User: The target is a DUF1499 domain-containing protein from Planctomycetia.

Target sequence: MNTLLASCPDKPNCVSSQATRAEQAMPPLHFSGDHPQALEAVVTLLSSMPRVKLVERQANSLHFTFTSLVLRFVDDVEFAIAPDTQLLHFRSASRLGYSDLGANRKRMTMLCEQLCQQGIFTLAPAPQTS

Starting nanobody, numbered sequentially along the chain: QVQLQESGGGLVQAGGSLRLSCAASGTIFALQAMGWYRQAPGKQREWVAGIDYDEETAYADFVKGRFTISRDNAKNTVFLQMNSLKPEDTAVYYCNRLGESGLEGLGPWGKGTQVTVSS

Backbone model:
């Protein structure tokens, strides 16, 4: 059984590397090296960011919360690697409201760019349903 | 580790404008939250404005729409556009990273830039 990520709800305030709807979909990251090294790179990057807390760490998954500067809304940002893959999957979702005005996608885009600059991550093709 | 250099201060008449700049060096500027602070003689340093990595902004109540914080991540720079300046805005202005639990700056502090508003 995979412990991969929950699907996005029917709201525009979630993005996921496993989503198929265009407004929610983002490509996962491919990485080189072993799974613990990839996960540790994520922890190192996100722990340097403001108002980010590592809530849970499992063997092949991570769960962080991000708290906004002004209104203190909390978003959940999760990462997972399925067994026998070199793909880092992710999901970023708001806990409250309907629209996030693009915040979750903007965050994940910036994080993916920073992770790719580390040299072990690259963008992978978007998930295919055909 | 992080080094900050403020500039753009000066002497201006009340009602005038100034644009402050804060050049930052160090790792991962694009993912940091940044703020402007000020300290008038004999007063404690106080937070003026903040900007998150995703450009969400916040302002102290006394700003009342007169100042605008912005960032240019390609240049590792944070700006404070100050309009409708008042004599009460006279202070040394500093930039810094915003703290995790509040709006306090994380340090270390630069020399700041003097803003003087004549009546």
């Amino acid at each position: 059984m995979n412990t991969l990520l929950a699907s996005c709800p029917d709201k525009p305030n979630c993005v996921s590397s496993q989503a198929t709807r265009a407004e929610q979909a983002m490509p996962p990251l491919h990485f080189s090296g072993d799974h613990p090294q990839a996960l540790e790179a994520v922890v190192t990057l996100l722990s340097s960011m403001p108002r980010v807390k590592l809530v849970e760490r499992q063997a092949n998954s991570l769960h962080f919360t991000f708290t906004s500067l002004v209104l203190r809304f909390v978003d959940d940002v999760e990462f997972a690697i399925a067994p026998d893959t070199q793909l880092l999957h992710f999901r970023s979702a708001s806990r409250l409201g309907y629209s996030d005005l693009g915040a979750n996608r903007k965050r994940m885009t910036m994080l993916c760019e920073q992770l790719c600059q580390q040299g072990i991550f690259t963008l992978a093709p978007a998930p295919q349903t055909s | 580790q992080v080094q900050l250099q403020e500039s753009g201060g000066g002497l201006v008449q009340a009602g005038g404008s100034l644009r402050l700049s804060c050049a930052a060096s160090g790792t991962i500027f694009a993912l940091q939250a940044m703020g402007w602070y000020r300290q008038a003689p004999g007063k404690q340093r106080e937070w003026v404005a903040g900007i998150d990595y995703d450009e969400e902004t916040a302002y102290a109540d006394f700003v009342k729409g007169r100042f605008t914080i912005s960032r240019d991540n390609a240049k590792n720079t944070v700006f404070l556009q100050m309009n409708s300046l008042k004599p009460e805005d006279t202070a040394v202005y500093y930039c810094n990273r915003l703290g995790e639990s509040g709006l306090e700056g994380l340090g270390p502090w630069g020399k700041g830039t003097q803003v003087t508003v004549s009546s």

Model: All structures and binding effects here are computed, not measured.

User: What does the binder mutation G102V, in CDR3, do?

Model: Computed binding goes up. Glycine only grazes target R72, whereas valine rests against target L69, probably adding hydrophobic contact. This design becomes the parent, the best so far and the base for further mutations.

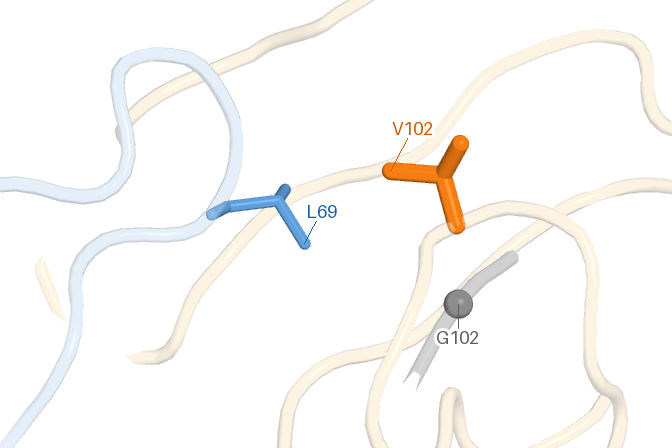
G102V near target L69, with the old side chain gray, the new one orange and target residues blue. Only one of the repeated predictions is pictured each time, with dashes for its possible hydrogen bonds; the discussion ignores those that don't recur across predictions.

User: And S101T next door?

Model: The prediction is essentially unchanged, so the parent stays. Serine has no consistent contact, and threonine merely brushes target R72.

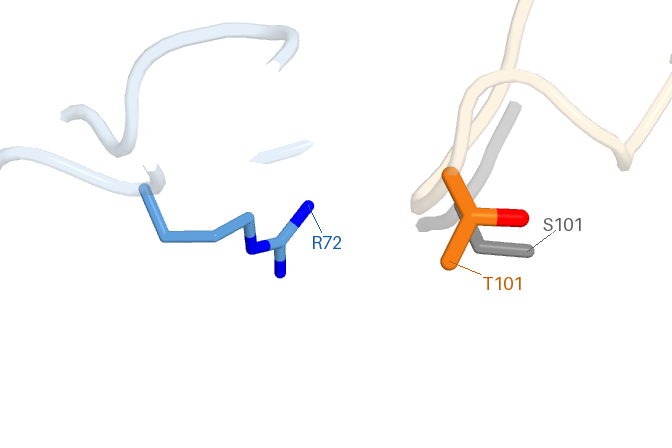
S101T with target R72.

User: What about L31I in CDR1 with Y53M in CDR2?

Model: The pair comes out behind in the prediction and is dropped. L31 nestles against target L45, M49, L111 and Q114; isoleucine keeps only M49. Methionine loses the tyrosine's contact with target F66 and hydrogen bond to R107. Either loss could matter, despite a new salt bridge from binder D54 to that arginine.

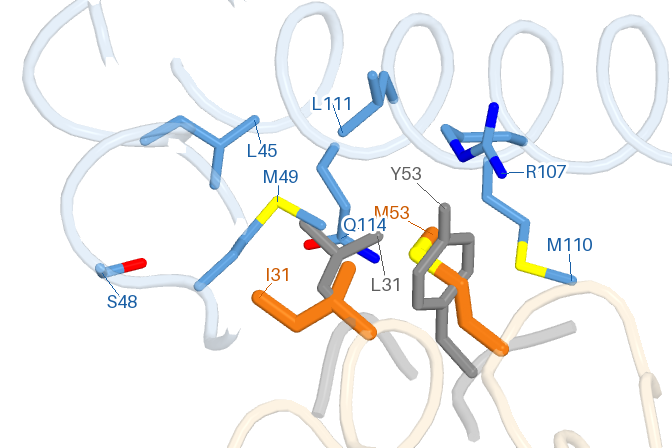
L31I and Y53M with target L45, M49, R107, L111 and Q114.

User: How do A30G in CDR1 and I51A in CDR2 fare?

Model: The modelled interface deteriorates, and the parent stands. Binder position 30 skims target M110, and position 51 skims L69, before and after. Only a faint touch on target Q114 disappears, so the contacts explain little.

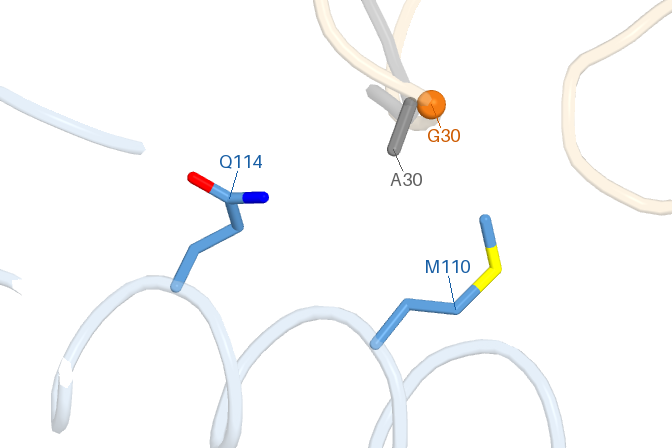
A30G with target M110 and Q114.

User: What happens with V102Y?

Model: Predicted binding holds level, and valine stays. Both side chains lie against target L69, so the larger ring seems to add nothing.

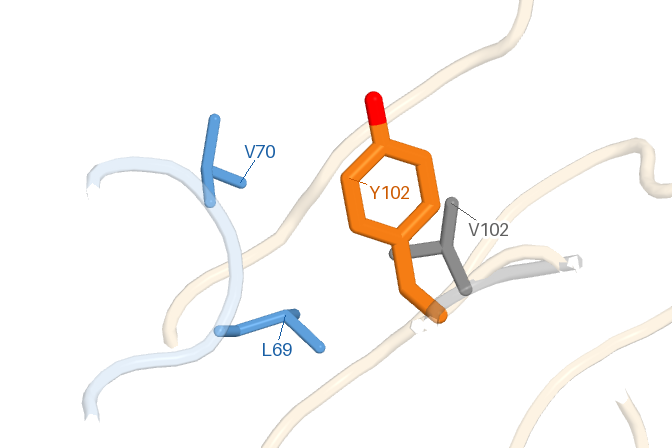
V102Y with target L69 and V70.

User: And Y53F with E55Y, both in CDR2?

Model: Together they are predicted to destabilize the complex, and neither is kept. Phenylalanine preserves the packing but lacks the hydroxyl for bonding to target R107. Y55 trades a salt bridge with target K106 for packing against K106 and M110. Either polar loss may contribute.

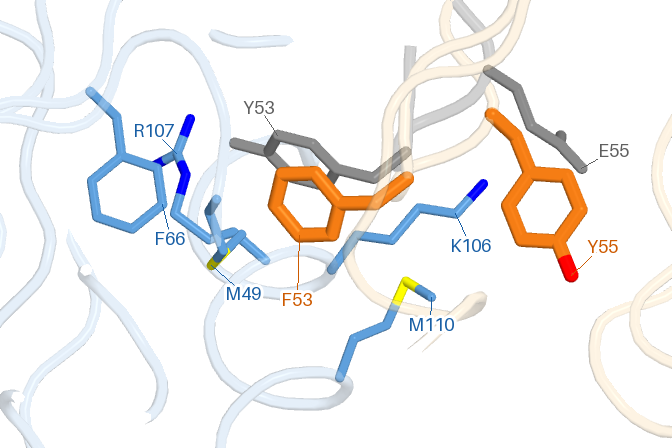
Y53F and E55Y with target M49, F66, K106, R107 and M110.

User: What do A33G in CDR1 and G99L in CDR3 do?

Model: Computed binding goes down sharply, so the parent remains. Both original residues lightly touch target P50 and R51. The mutant cannot be placed reliably on the target, leaving no new contacts to interpret.

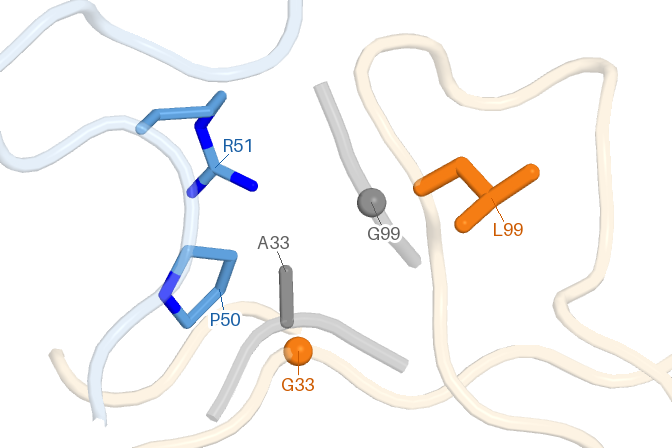
A33G and G99L with target P50 and R51.

User: How about L98P in CDR3?

Model: It is a poorer predicted binder and is set aside. Proline meets target L69 as leucine does, and binder I28 gains contact with target L45. The cost may instead come from proline constraining the backbone.

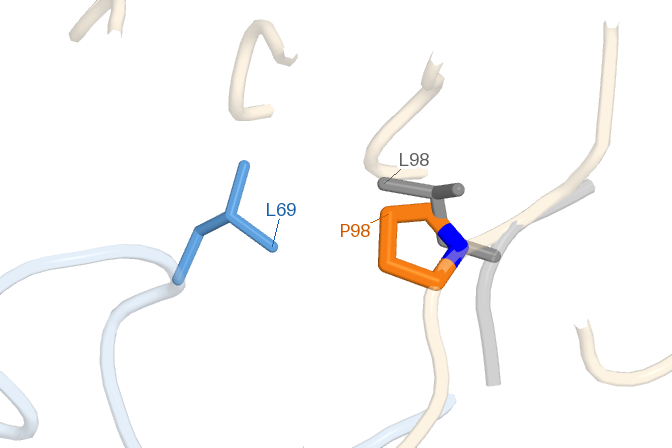
L98P with target L69.

User: And L98T?

Model: It ties with the parent in the prediction and is not adopted. Threonine gives up target L69, and binder Y53 loses target F66, but binder E100 gains a salt bridge with target R72. These shifts may cancel.

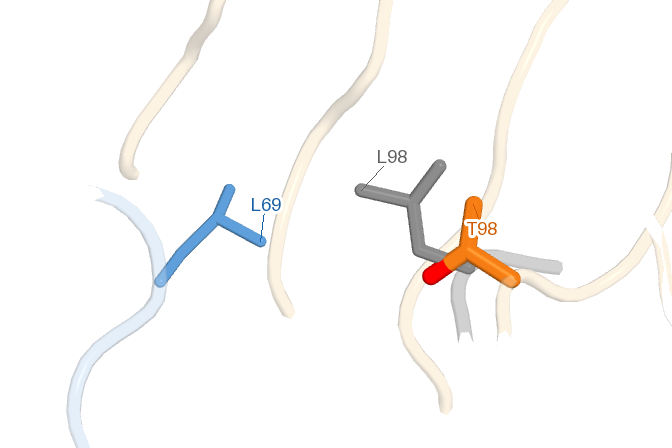
L98T with target L69.

User: What about Q32F in CDR1 with L103G in CDR3?

Model: The modelled interface improves, making this the parent. Glutamine's hydrogen bond to the target S48 backbone gives way to phenylalanine lying against target P50, and aromatic rings often pair well with proline. Binder position 103 has no lasting contact either way, though its effect cannot be separated. The gain comes despite binder L31 losing target Q114 and binder E55 losing its salt bridge.

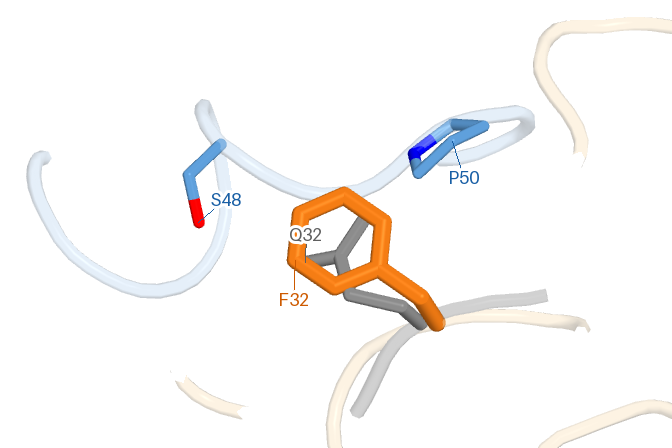
Q32F with target S48 and P50.

User: What does L98E with S101T do?

Model: The combination is predicted to stabilize the complex and becomes the parent. E98 leaves target L69 and just brushes P50, T101 grazes target L69 and R72, and binder A33 now settles against L69. S101T alone is neutral in the earlier trial, which hints at L98E or the pairing, but these light contacts give no clear explanation.

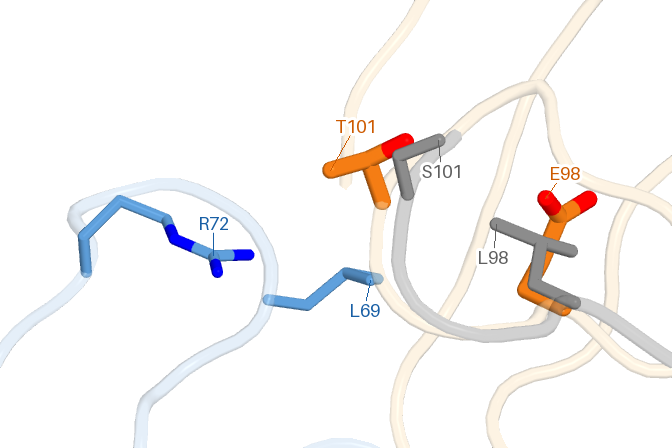
L98E and S101T with target L69 and R72.

User: And I28E in CDR1 with G99F?

Model: They come out far behind in the prediction and are discarded. Glutamate loses most of isoleucine's contact with target Q114. F99 gains packing on target P50 and a backbone hydrogen bond to R51, but binder E100 loses R51 and binder A30 loses target M110. Both trials replacing G99 fare badly, suggesting little tolerance for bulk, though neither isolates it.

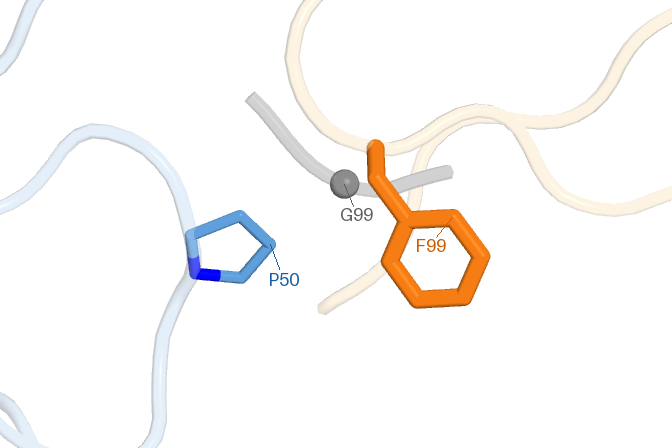
G99F with target P50.

User: How does L31Y fare?

Model: Computed binding goes down, so leucine stays. Tyrosine hydrogen-bonds to target S48 and retains M49 and M110, but loses L45. Binder I28, A30 and Y53 each lose a contact too, suggesting the ring is too large for this hydrophobic patch.

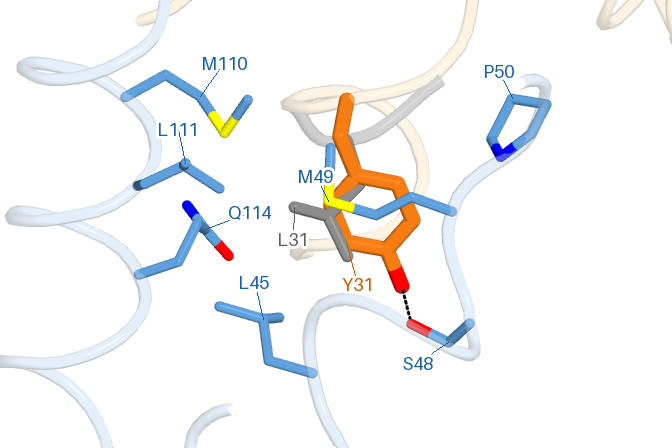
L31Y with target L45, S48, M49 and M110.

User: What about F32Y?

Model: The result is a poorer predicted binder, and phenylalanine is retained. Both rings sit against target P50, and binder D54 and E55 even gain contacts. The hydroxyl may be costly to accommodate, but the contacts do not show why.

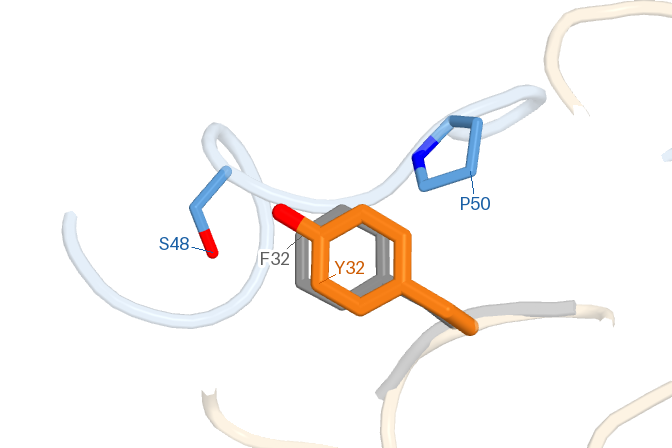
F32Y with target S48 and P50.

User: And L31I with F32V?

Model: The modelled interface deteriorates greatly, and the parent is kept. Isoleucine again misses target L45, though it reaches M49, M110 and Q114. Valine loses target P50 altogether. Both side chains branch close to the backbone and may lack the necessary reach.

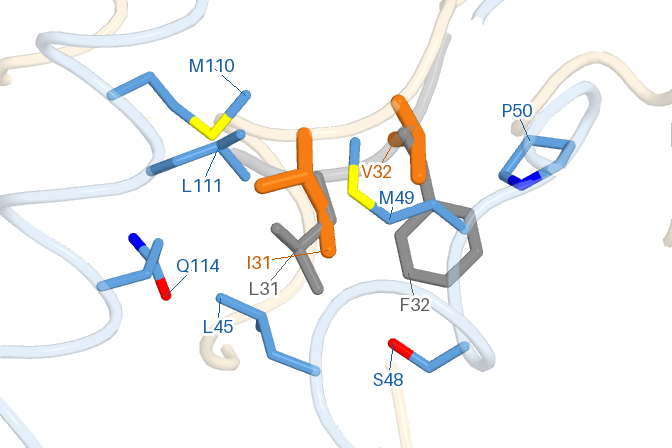
L31I and F32V with target L45, M49, P50, M110 and Q114.

User: What do A30F and E56Y, in CDR1 and CDR2, do?

Model: They are predicted to destabilize the complex severely, and both are dropped. F30 adds target K106 to alanine's contact with M110. Y56 lies against target V70 and L71 but forfeits glutamate's hydrogen bonds to the backbone of L69, V70 and L71. Binder D52 also loses its salt bridge with target R51. The added packing apparently cannot offset these losses, though either mutation could be responsible.

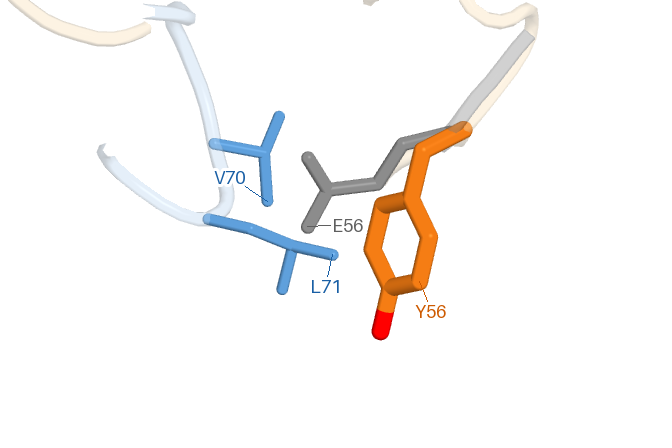
E56Y with target V70 and L71.

User: Which design is best overall?

Model: The parent carrying Q32F, L98E, S101T, G102V and L103G. It is a far better predicted binder than the start, with moderate confidence in its modelled interface.

Final sequence: QVQLQESGGGLVQAGGSLRLSCAASGTIFALFAMGWYRQAPGKQREWVAGIDYDEETAYADFVKGRFTISRDNAKNTVFLQMNSLKPEDTAVYYCNREGETVGEGLGPWGKGTQVTVSS

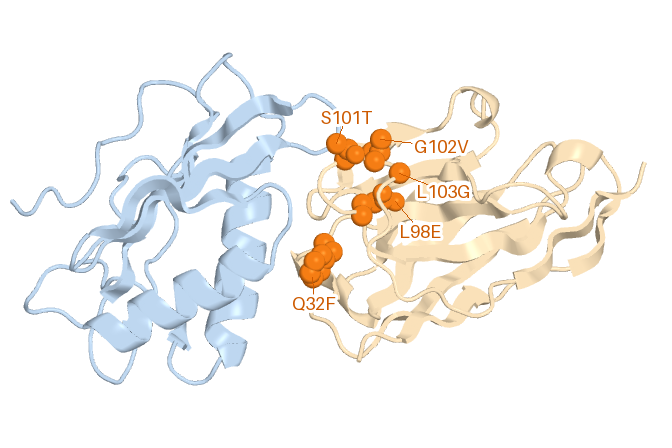
The final complex, target pale blue and binder pale orange, with side chains that differ from the start as orange spheres.

User: What does this target want from a binder?

Model: The predictions favor hydrophobic side chains of matching shape: leucine at binder position 31 against the target's helical L45 and M110 and nearby M49, phenylalanine at 32 against target P50, and valine at 102 against target L69, where tyrosine does no better.

They also favor keeping the polar anchors, although none is tested alone. Binder Y53 packs against target M49 and M110 and hydrogen-bonds to R107, binder E56 holds the backbone of the target's L69 to L71 loop, and the acidic binder D52 and E100 pair with target R51 and R72.

The modelled results argue against tyrosine at binder positions 31 or 32 and proline at 98. From paired mutations, they more tentatively discourage isoleucine at 31, valine at 32, bulk at 99, and trading the polar contacts of 53 or 56 for packing alone.